The target was coenzyme PQQ synthesis protein D (PqqD) from Victivallis vadensis.

Target sequence: MKPKLTVMFREEPDRTGFLFDMDSGASVVLNRTGCFLWKLLEAGTPPGELPGRLAEACGGALPPSAAAETEAFLNSLRQGGWIGE

Starting nanobody, numbered sequentially: QVQLQESGGGLVQAGGSLRLSCAASEHIFGLFAAGWFRQAPGKEREFVAAIRVSDGRTYYADSVKGRFTISRDNAKRTQYLQMSSLKPEDTAVYYCAALAPPPGGRRYDMRSYWGQGTQVTVSS

Co-folded model of the target and the binder:
């Protein structure tokens, strides 16, 4: 699972950000968690490692719902056309 | 309105090289990314290459990686696609693209801008 090659990421100083697709012209806002996860996907991080990486960034104390929230985020990226083959 | 104009297309023998240029009609404030797409007859438009202006990061389709190089001269408002080791399957109309806000628009109000295309034909 990796970002679509036409998708450009922009991070703002407050660590929120945007995705833009050069091909479609579509855009979407990402919150801080979304930006963190997106950067890991851009770096080639396997999806199964994402909950653990999020836990490390939060000092090891993740809510029990972290894996489900990560999966929901990944599904929203797929549904929105942000993920490539 | 910002308009993009490609040049440098033409007929070339397989194994040859060609350099495409794309110039903007006016300065593009807030240019975020520049790129190239192509469309062969009877096929969907496909991504070729892009460069993110903020950090110079480049992106390439697998089919062109190692053979094509994207670059940009910001002072000249021109992006380039250097194509080497050309193959007949590279035959297509090549379109340049830019991602930027419209004139007078907010920095996050991004739009895609497209050139009219330039024909590249690679003969065997």
């Amino acid at each position: 699972m990796k970002p679509k090659l036409t998708v450009m990421f922009r991070e703002e100083p407050d660590r929120t950000g945007f995705l833009f697709d050069m091909d479609s012209g579509a855009s979407v806002v990402l919150n801080r968690t979304g930006c963190f996860l997106w950067k890991l996907l851009e770096a080639g991080t396997p999806p199964g490692e994402l909950p653990g990486r999020l836990a490390e960034a939060c000092g090891g104390a993740l809510p029990p719902s972290a894996a489900a929230e990560t999966e929901a985020f990944l599904n929203s990226l797929r549904q929105g056309g942000w993920i490539g083959e | 309105q910002v308009q993009l104009q490609e040049s440098g297309g033409g007929l070339v023998q397989a194994g040859g090289s060609l350099r495409l240029s794309c110039a903007a009609s006016e300065h593009i404030f807030g240019l975020f990314a520049a790129g190239w797409f192509r469309q062969a007859p009877g096929k969907e438009r496909e991504f070729v290459a892009a460069i993110r202006v903020s950090d110079g990061r480049t992106y390439y389709a697998d089919s062109v990686k190692g053979r094509f190089t994207i670059s940009r001269d910001n002072a000249k408002r021109t992006q380039y696609l250097q194509m080497s080791s050309l193959k007949p399957e590279d035959t297509a109309v090549y379109y340049c693209a830019a991602l930027a806000p419209p004139p007078g628009g907010r920095r996050y109000d991004m739009r895609s801008y497209w050139g009219q295309g330039t024909q590249v034909t690679v003969s065997s």

All structures and outcomes were computed by comparing modelled complexes, not measured.

## Mutant 1: G30W/F32L/Y59H

Binder G30 had no stable contact, F32 lay against target M8, F9 and R10, and Y59 against M8. The model suggested that G30W/F32L/Y59H greatly hindered recognition. No reliable pose emerged, so no single mutation could be blamed.

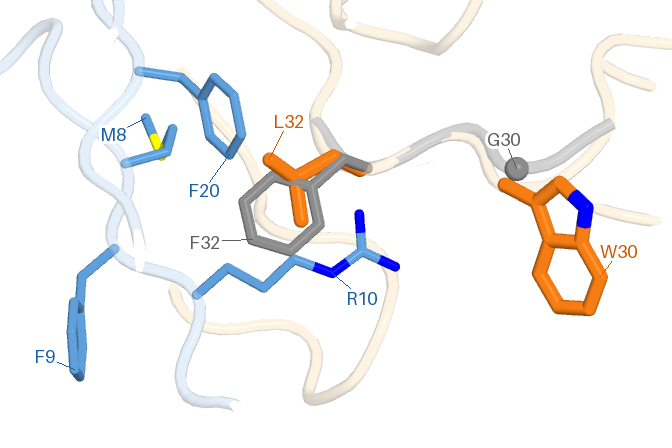
F32L and G30W overlaid on the earlier pose near target M8, F9, R10 and F20, with old side chains gray, new ones orange and target residues blue. Throughout, dashed lines are the polar contacts of just the one model drawn; a bond that most other predictions lack is treated as absent in the text.

## Mutant 2: F32L/A97V/S112V

Besides F32, this changed CDR3 residues A97, which grazed target M22, and S112, which hydrogen-bonded to M22's backbone. With F32L/A97V/S112V in place, predicted engagement improved, making this the running best. L32 kept target M8 and R10, V97 still only grazed M22, and V112 packed against F20 and M22. Covering that hydrophobic pair may have helped, though no mutation was isolated.

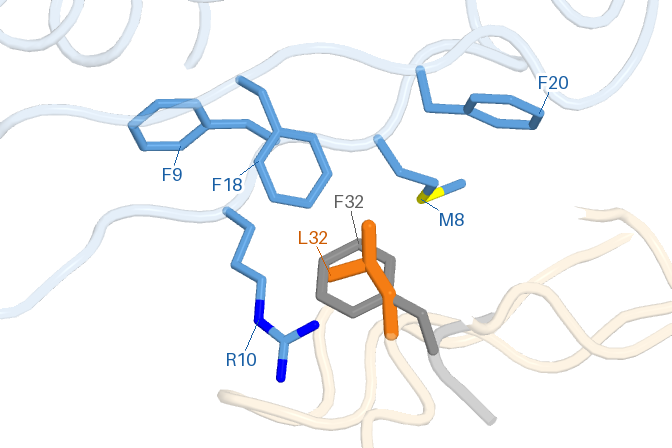
F32L near target M8, F9 and R10.

## Mutant 3: L99V

L99 in CDR3 touched target M8, F20 and M22. Introducing L99V raised predicted affinity, and it was carried forward. V99 retained F20 and M22 but released M8, while binder A50 reached M22. The shorter side chain probably let the surfaces settle together.

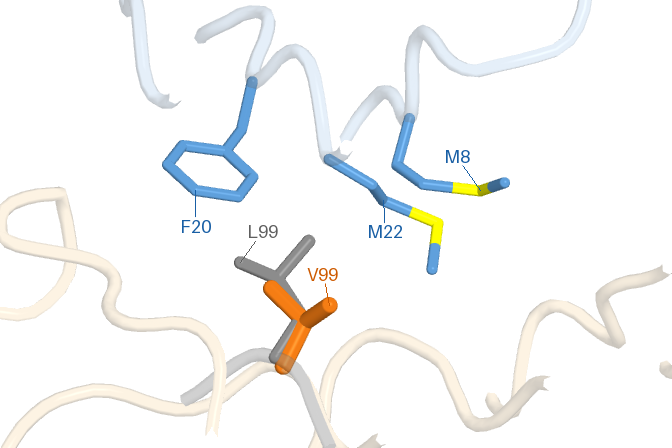
L99V with target M8, F20 and M22.

## Mutant 4: A33V

A33 in CDR1 rested on target M8. The computed change in binding for A33V was a large decrease. V33 touched both M8 and M22, but binder A50 lost M22, suggesting little room for extra bulk.

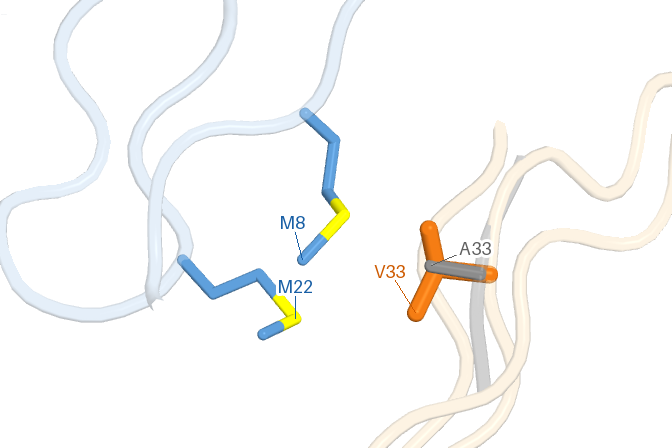
A33V with target M8 and M22.

## Mutant 5: L32T/R57M

Binder L32 packed against target M8 and R10; R57 in CDR2 lay against target E42 and hydrogen-bonded to its backbone. L32T/R57M yielded a much looser predicted binder. T32 hydrogen-bonded to R10 but left M8, and M57 made no lasting contact. Losing either the hydrophobic packing or the E42 interaction could have been responsible.

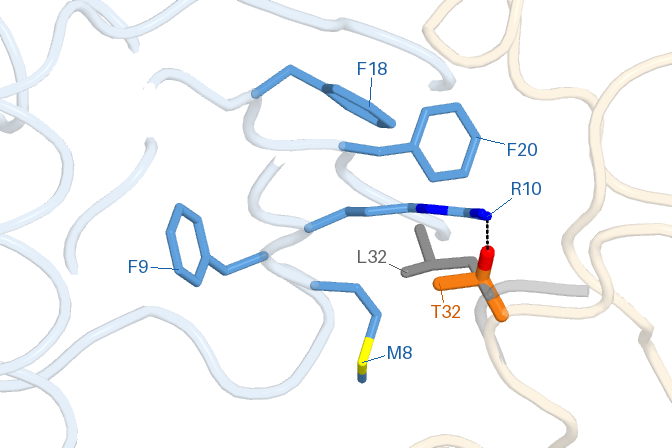
L32T near target M8 and R10.

## Mutant 6: Y108F

Y108 in CDR3 packed against target F18. Y108F versus the running best was roughly a tie in predicted binding, and it was not kept. F108 preserved the contact, so the hydroxyl appeared dispensable.

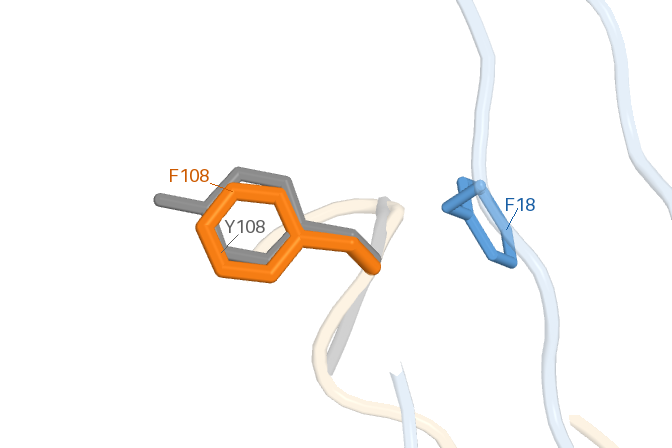
Y108F beside target F18.

## Mutant 7: V99I/Y108F

Binder V99 touched target F20 and M22, and Y108 touched F18. The model suggested that V99I/Y108F hindered recognition. Those contacts survived and F108 added target V29, but binder F37 lost target D23. Since Y108F alone was neutral, the larger isoleucine was the likelier cause.

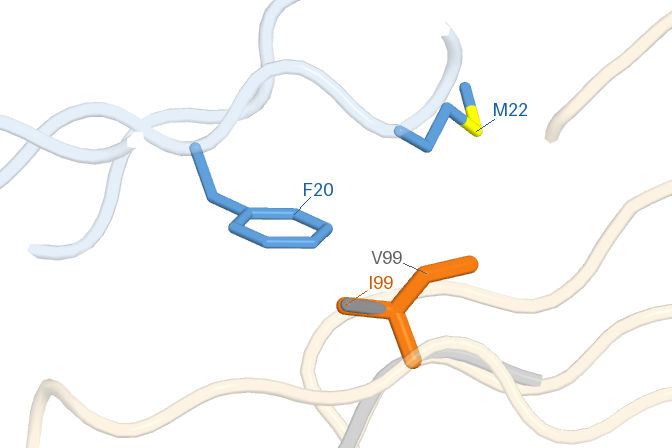
V99I with target F20 and M22.

## Mutant 8: A33F/R52N/Y59L

Binder A33 and Y59 touched target M8, while R52 in CDR2 formed a salt bridge with target E42. With A33F/R52N/Y59L in place, predicted engagement was far worse. The model found no dependable pose. Crowding at position 33 was plausible, given A33V, but could not be separated from the other changes.

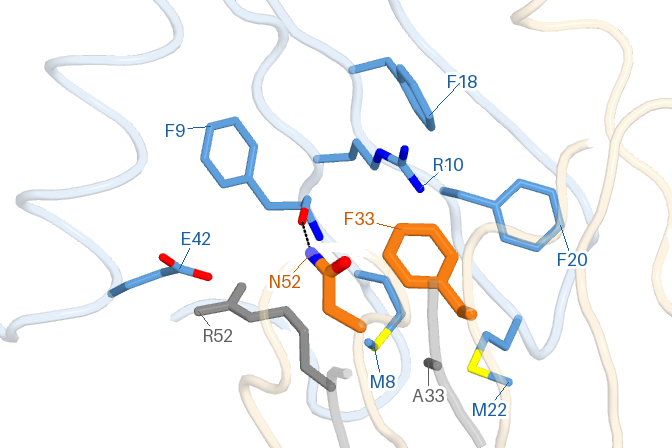
A33F and R52N near target M8, F9, M22 and E42.

## Mutant 9: L32F/Y108R

Binder L32 contacted target M8 and R10, and Y108 contacted F18. Introducing L32F/Y108R lowered predicted affinity. F32 regained target F9, and R108 packed against F18 and V29 without forming a salt bridge. The added contacts did not explain the loss.

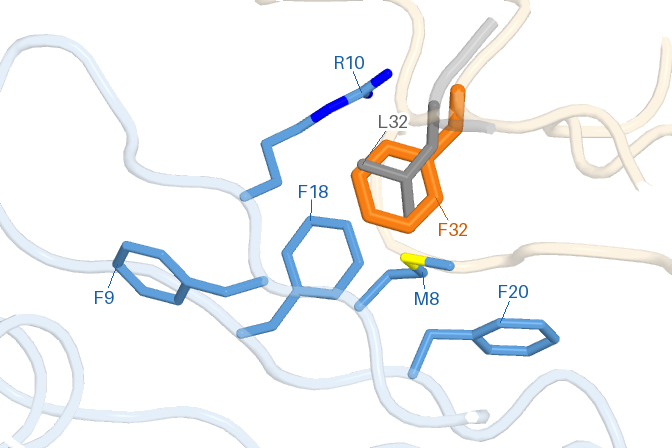
L32F near target M8, F9 and R10.

## Mutant 10: L32F/V99L

Binder L32 lay on target M8 and R10, and V99 on F20 and M22. For L32F/V99L, which restored both starting residues, computed binding fell sharply. F32 added target F9 and L99 added M8, but binder G30 lost its backbone hydrogen bond to R10 and A50 lost M22. The larger pair probably held neighbouring residues off the target.

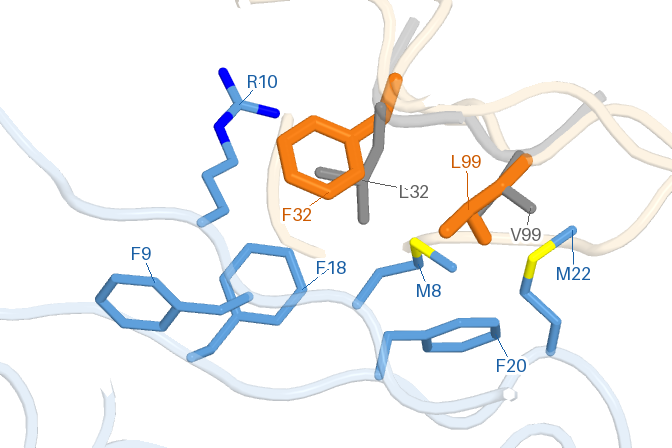
L32F and V99L with target M8, F9, R10, F20 and M22.

## Mutant 11: R52E

Binder R52 paired with target E42. R52E yielded a far looser predicted binder. E52 touched target M8 but sat close to E42, and binder R57 lost its hydrogen bond to E42's backbone. Replacing attraction with repulsion was the likely cost.

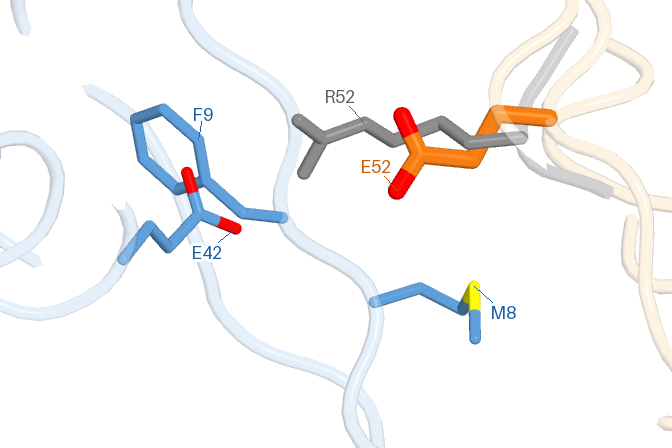
R52E with target M8, F9 and E42.

## Mutant 12: L32F/R52E/Y108I

Binder L32 touched target M8 and R10, R52 paired with E42, and Y108 touched F18. Against L32F/R52E/Y108I, the running best held a large predicted advantage. F32 kept M8 and R10, E52 touched M8, and I108 touched F18 and V29. Binder G30 and R57 lost their hydrogen bonds to the target. R52E alone could have accounted for the drop.

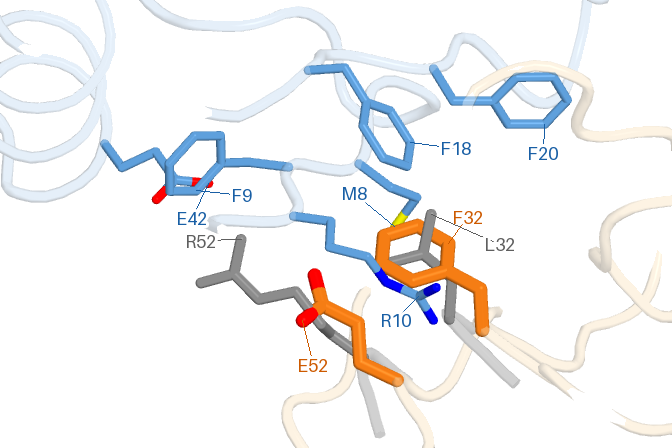
L32F and R52E near target M8, R10 and E42.

## Mutant 13: R52S/V99L

Binder R52 bridged to target E42, and V99 packed against F20 and M22. The model suggested that R52S/V99L strongly hindered recognition. S52 had no consistent contact, while L99 again reached M8. Leucine had already been disfavored, and the lost salt bridge, with nothing replacing it, probably added to the cost.

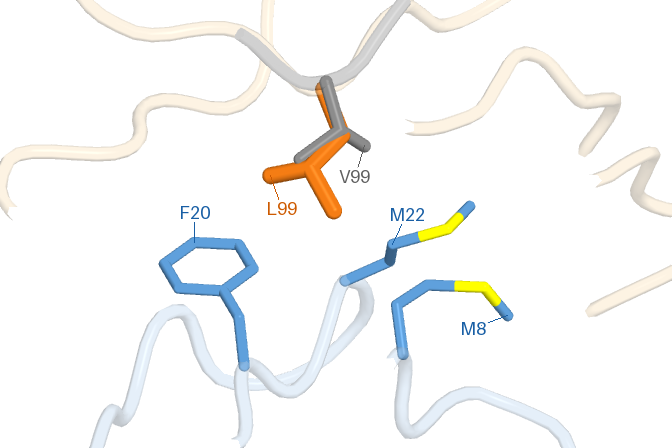
V99L with target M8, F20 and M22.

## Mutant 14: R52Q/V99L/M110F

Alongside R52 on target E42 and V99 on F20 and M22, this changed CDR3's M110, which touched F18 and F20. With R52Q/V99L/M110F in place, predicted engagement was much worse. The pose shifted: Q52 touched F20 and hydrogen-bonded to F9's backbone, L99 kept F20 and M22, and F110 traded F20 for S27. Added bulk around target F20 may have displaced the binder.

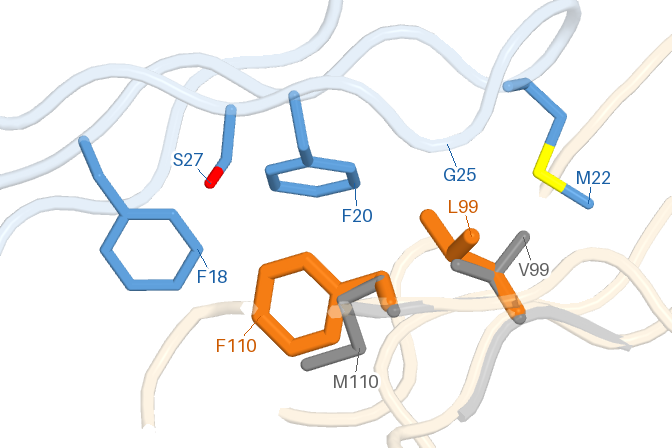
M110F and V99L near target F18, F20, M22 and S27, with the old binder overlaid on the new pose.

## Mutant 15: A33W/A50V

Binder A33 touched target M8, and A50 in CDR2 touched M22. Introducing A33W/A50V greatly lowered predicted affinity. W33 touched M8 and V50 touched both methionines, but binder L32 lost M8, G30 its hydrogen bond to R10, and R52 its salt bridge. The enlarged side chains probably propped the interface open.

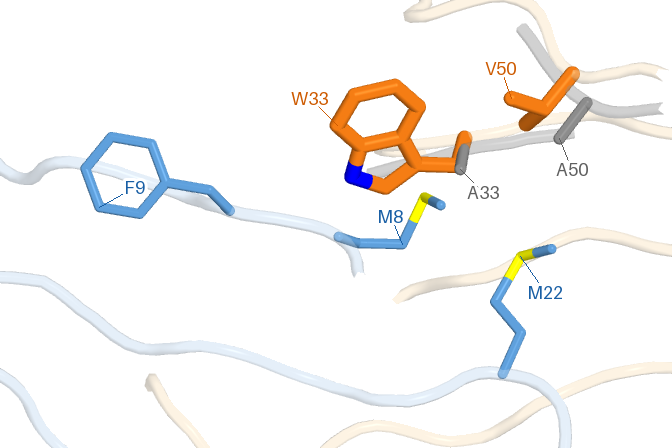
A33W and A50V with target M8, F9 and M22.

## Mutant 16: R52N/Y108R

Binder R52 paired with target E42, and Y108 rested on F18. The computed change in binding for R52N/Y108R was an increase, making this the running best. N52 packed against target M8 and hydrogen-bonded to F9's backbone. R108 kept F18 while adding a salt bridge to E12 and a hydrogen bond to T16. These polar contacts plausibly outweighed the lost bridge. Both mutations had appeared in poorer combinations, so their value may have depended on context.

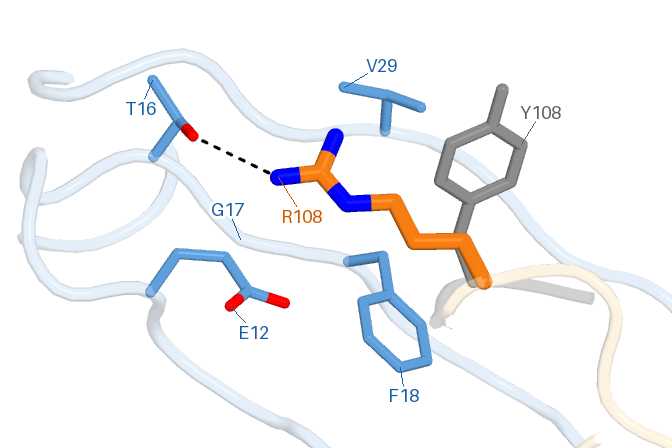
Y108R with target E12, T16 and F18.

## Mutant 17: M110F

Binder M110 packed against target F18 and F20. M110F yielded a looser predicted binder. F110 kept both contacts, but binder Y59 lost a hydrogen bond to target E42 and R107 a backbone hydrogen bond to R10. The rigid ring probably fitted less readily than flexible methionine.

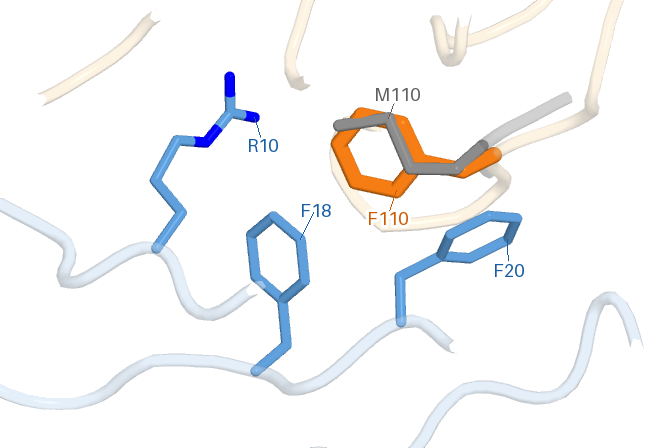
M110F near target R10, F18 and F20.

## Mutant 18: G30Q

G30 in CDR1 only brushed target R10. G30Q versus the running best was about even in predicted binding, and it was not kept. Binder Q30 and L31 made backbone hydrogen bonds to R10, while S54 and R107 lost their contacts with it, apparently an even trade.

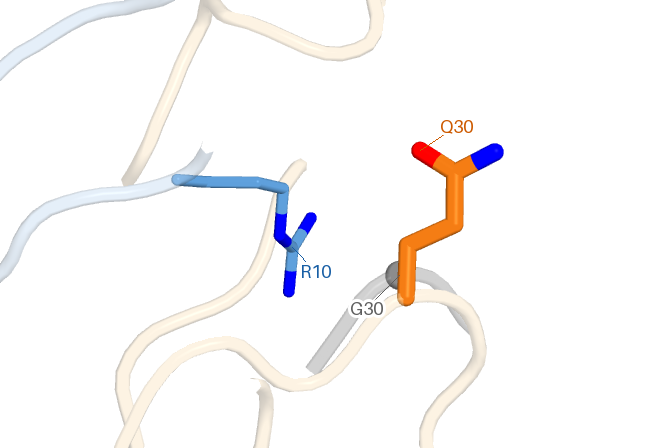
G30Q beside target R10.

## What the predictions favor

The best design was mutant 16, carrying F32L/R52N/A97V/L99V/Y108R/S112V. Its interface was confidently modelled, and its predicted binding was far better than the starting nanobody's.

Final sequence: QVQLQESGGGLVQAGGSLRLSCAASEHIFGLLAAGWFRQAPGKEREFVAAINVSDGRTYYADSVKGRFTISRDNAKRTQYLQMSSLKPEDTAVYYCVAVAPPPGGRRRDMRVYWGQGTQVTVSS

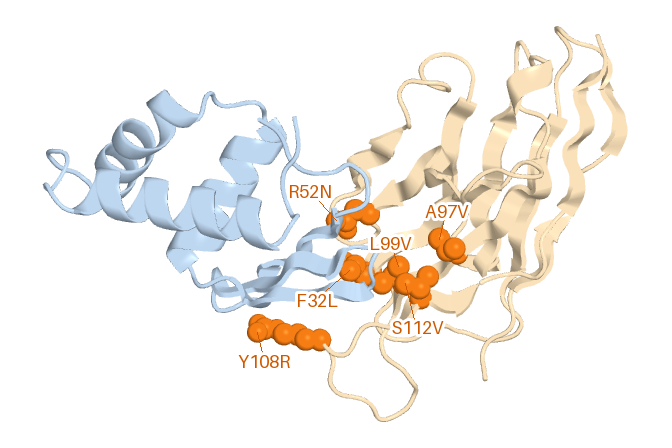
The final complex, with the target pale blue, the binder pale orange and the mutated side chains as orange spheres.

The predictions favored covering the target's hydrophobic M8, F18, F20 and M22 with small or flexible aliphatic side chains: binder L32, A33, A50, V99, M110 and V112. Single mutations supported alanine at 33, valine at 99 and methionine at 110 most directly.

Around that patch they favored matched polar partners. Binder N52 and S54 hydrogen-bonded to target F9's backbone, R108 reached E12 and T16, and R57 and Y59 held E42. The unmutated framework also contributed, with binder R45 paired with target D23, F37 on M22 and D23, and F47 on L5 and T6.

The changes to avoid were glutamate at binder position 52, near target E42, and extra bulk at 33, 99 or 110, probably also at 32. Larger residues often touched more of the target yet lowered predicted binding.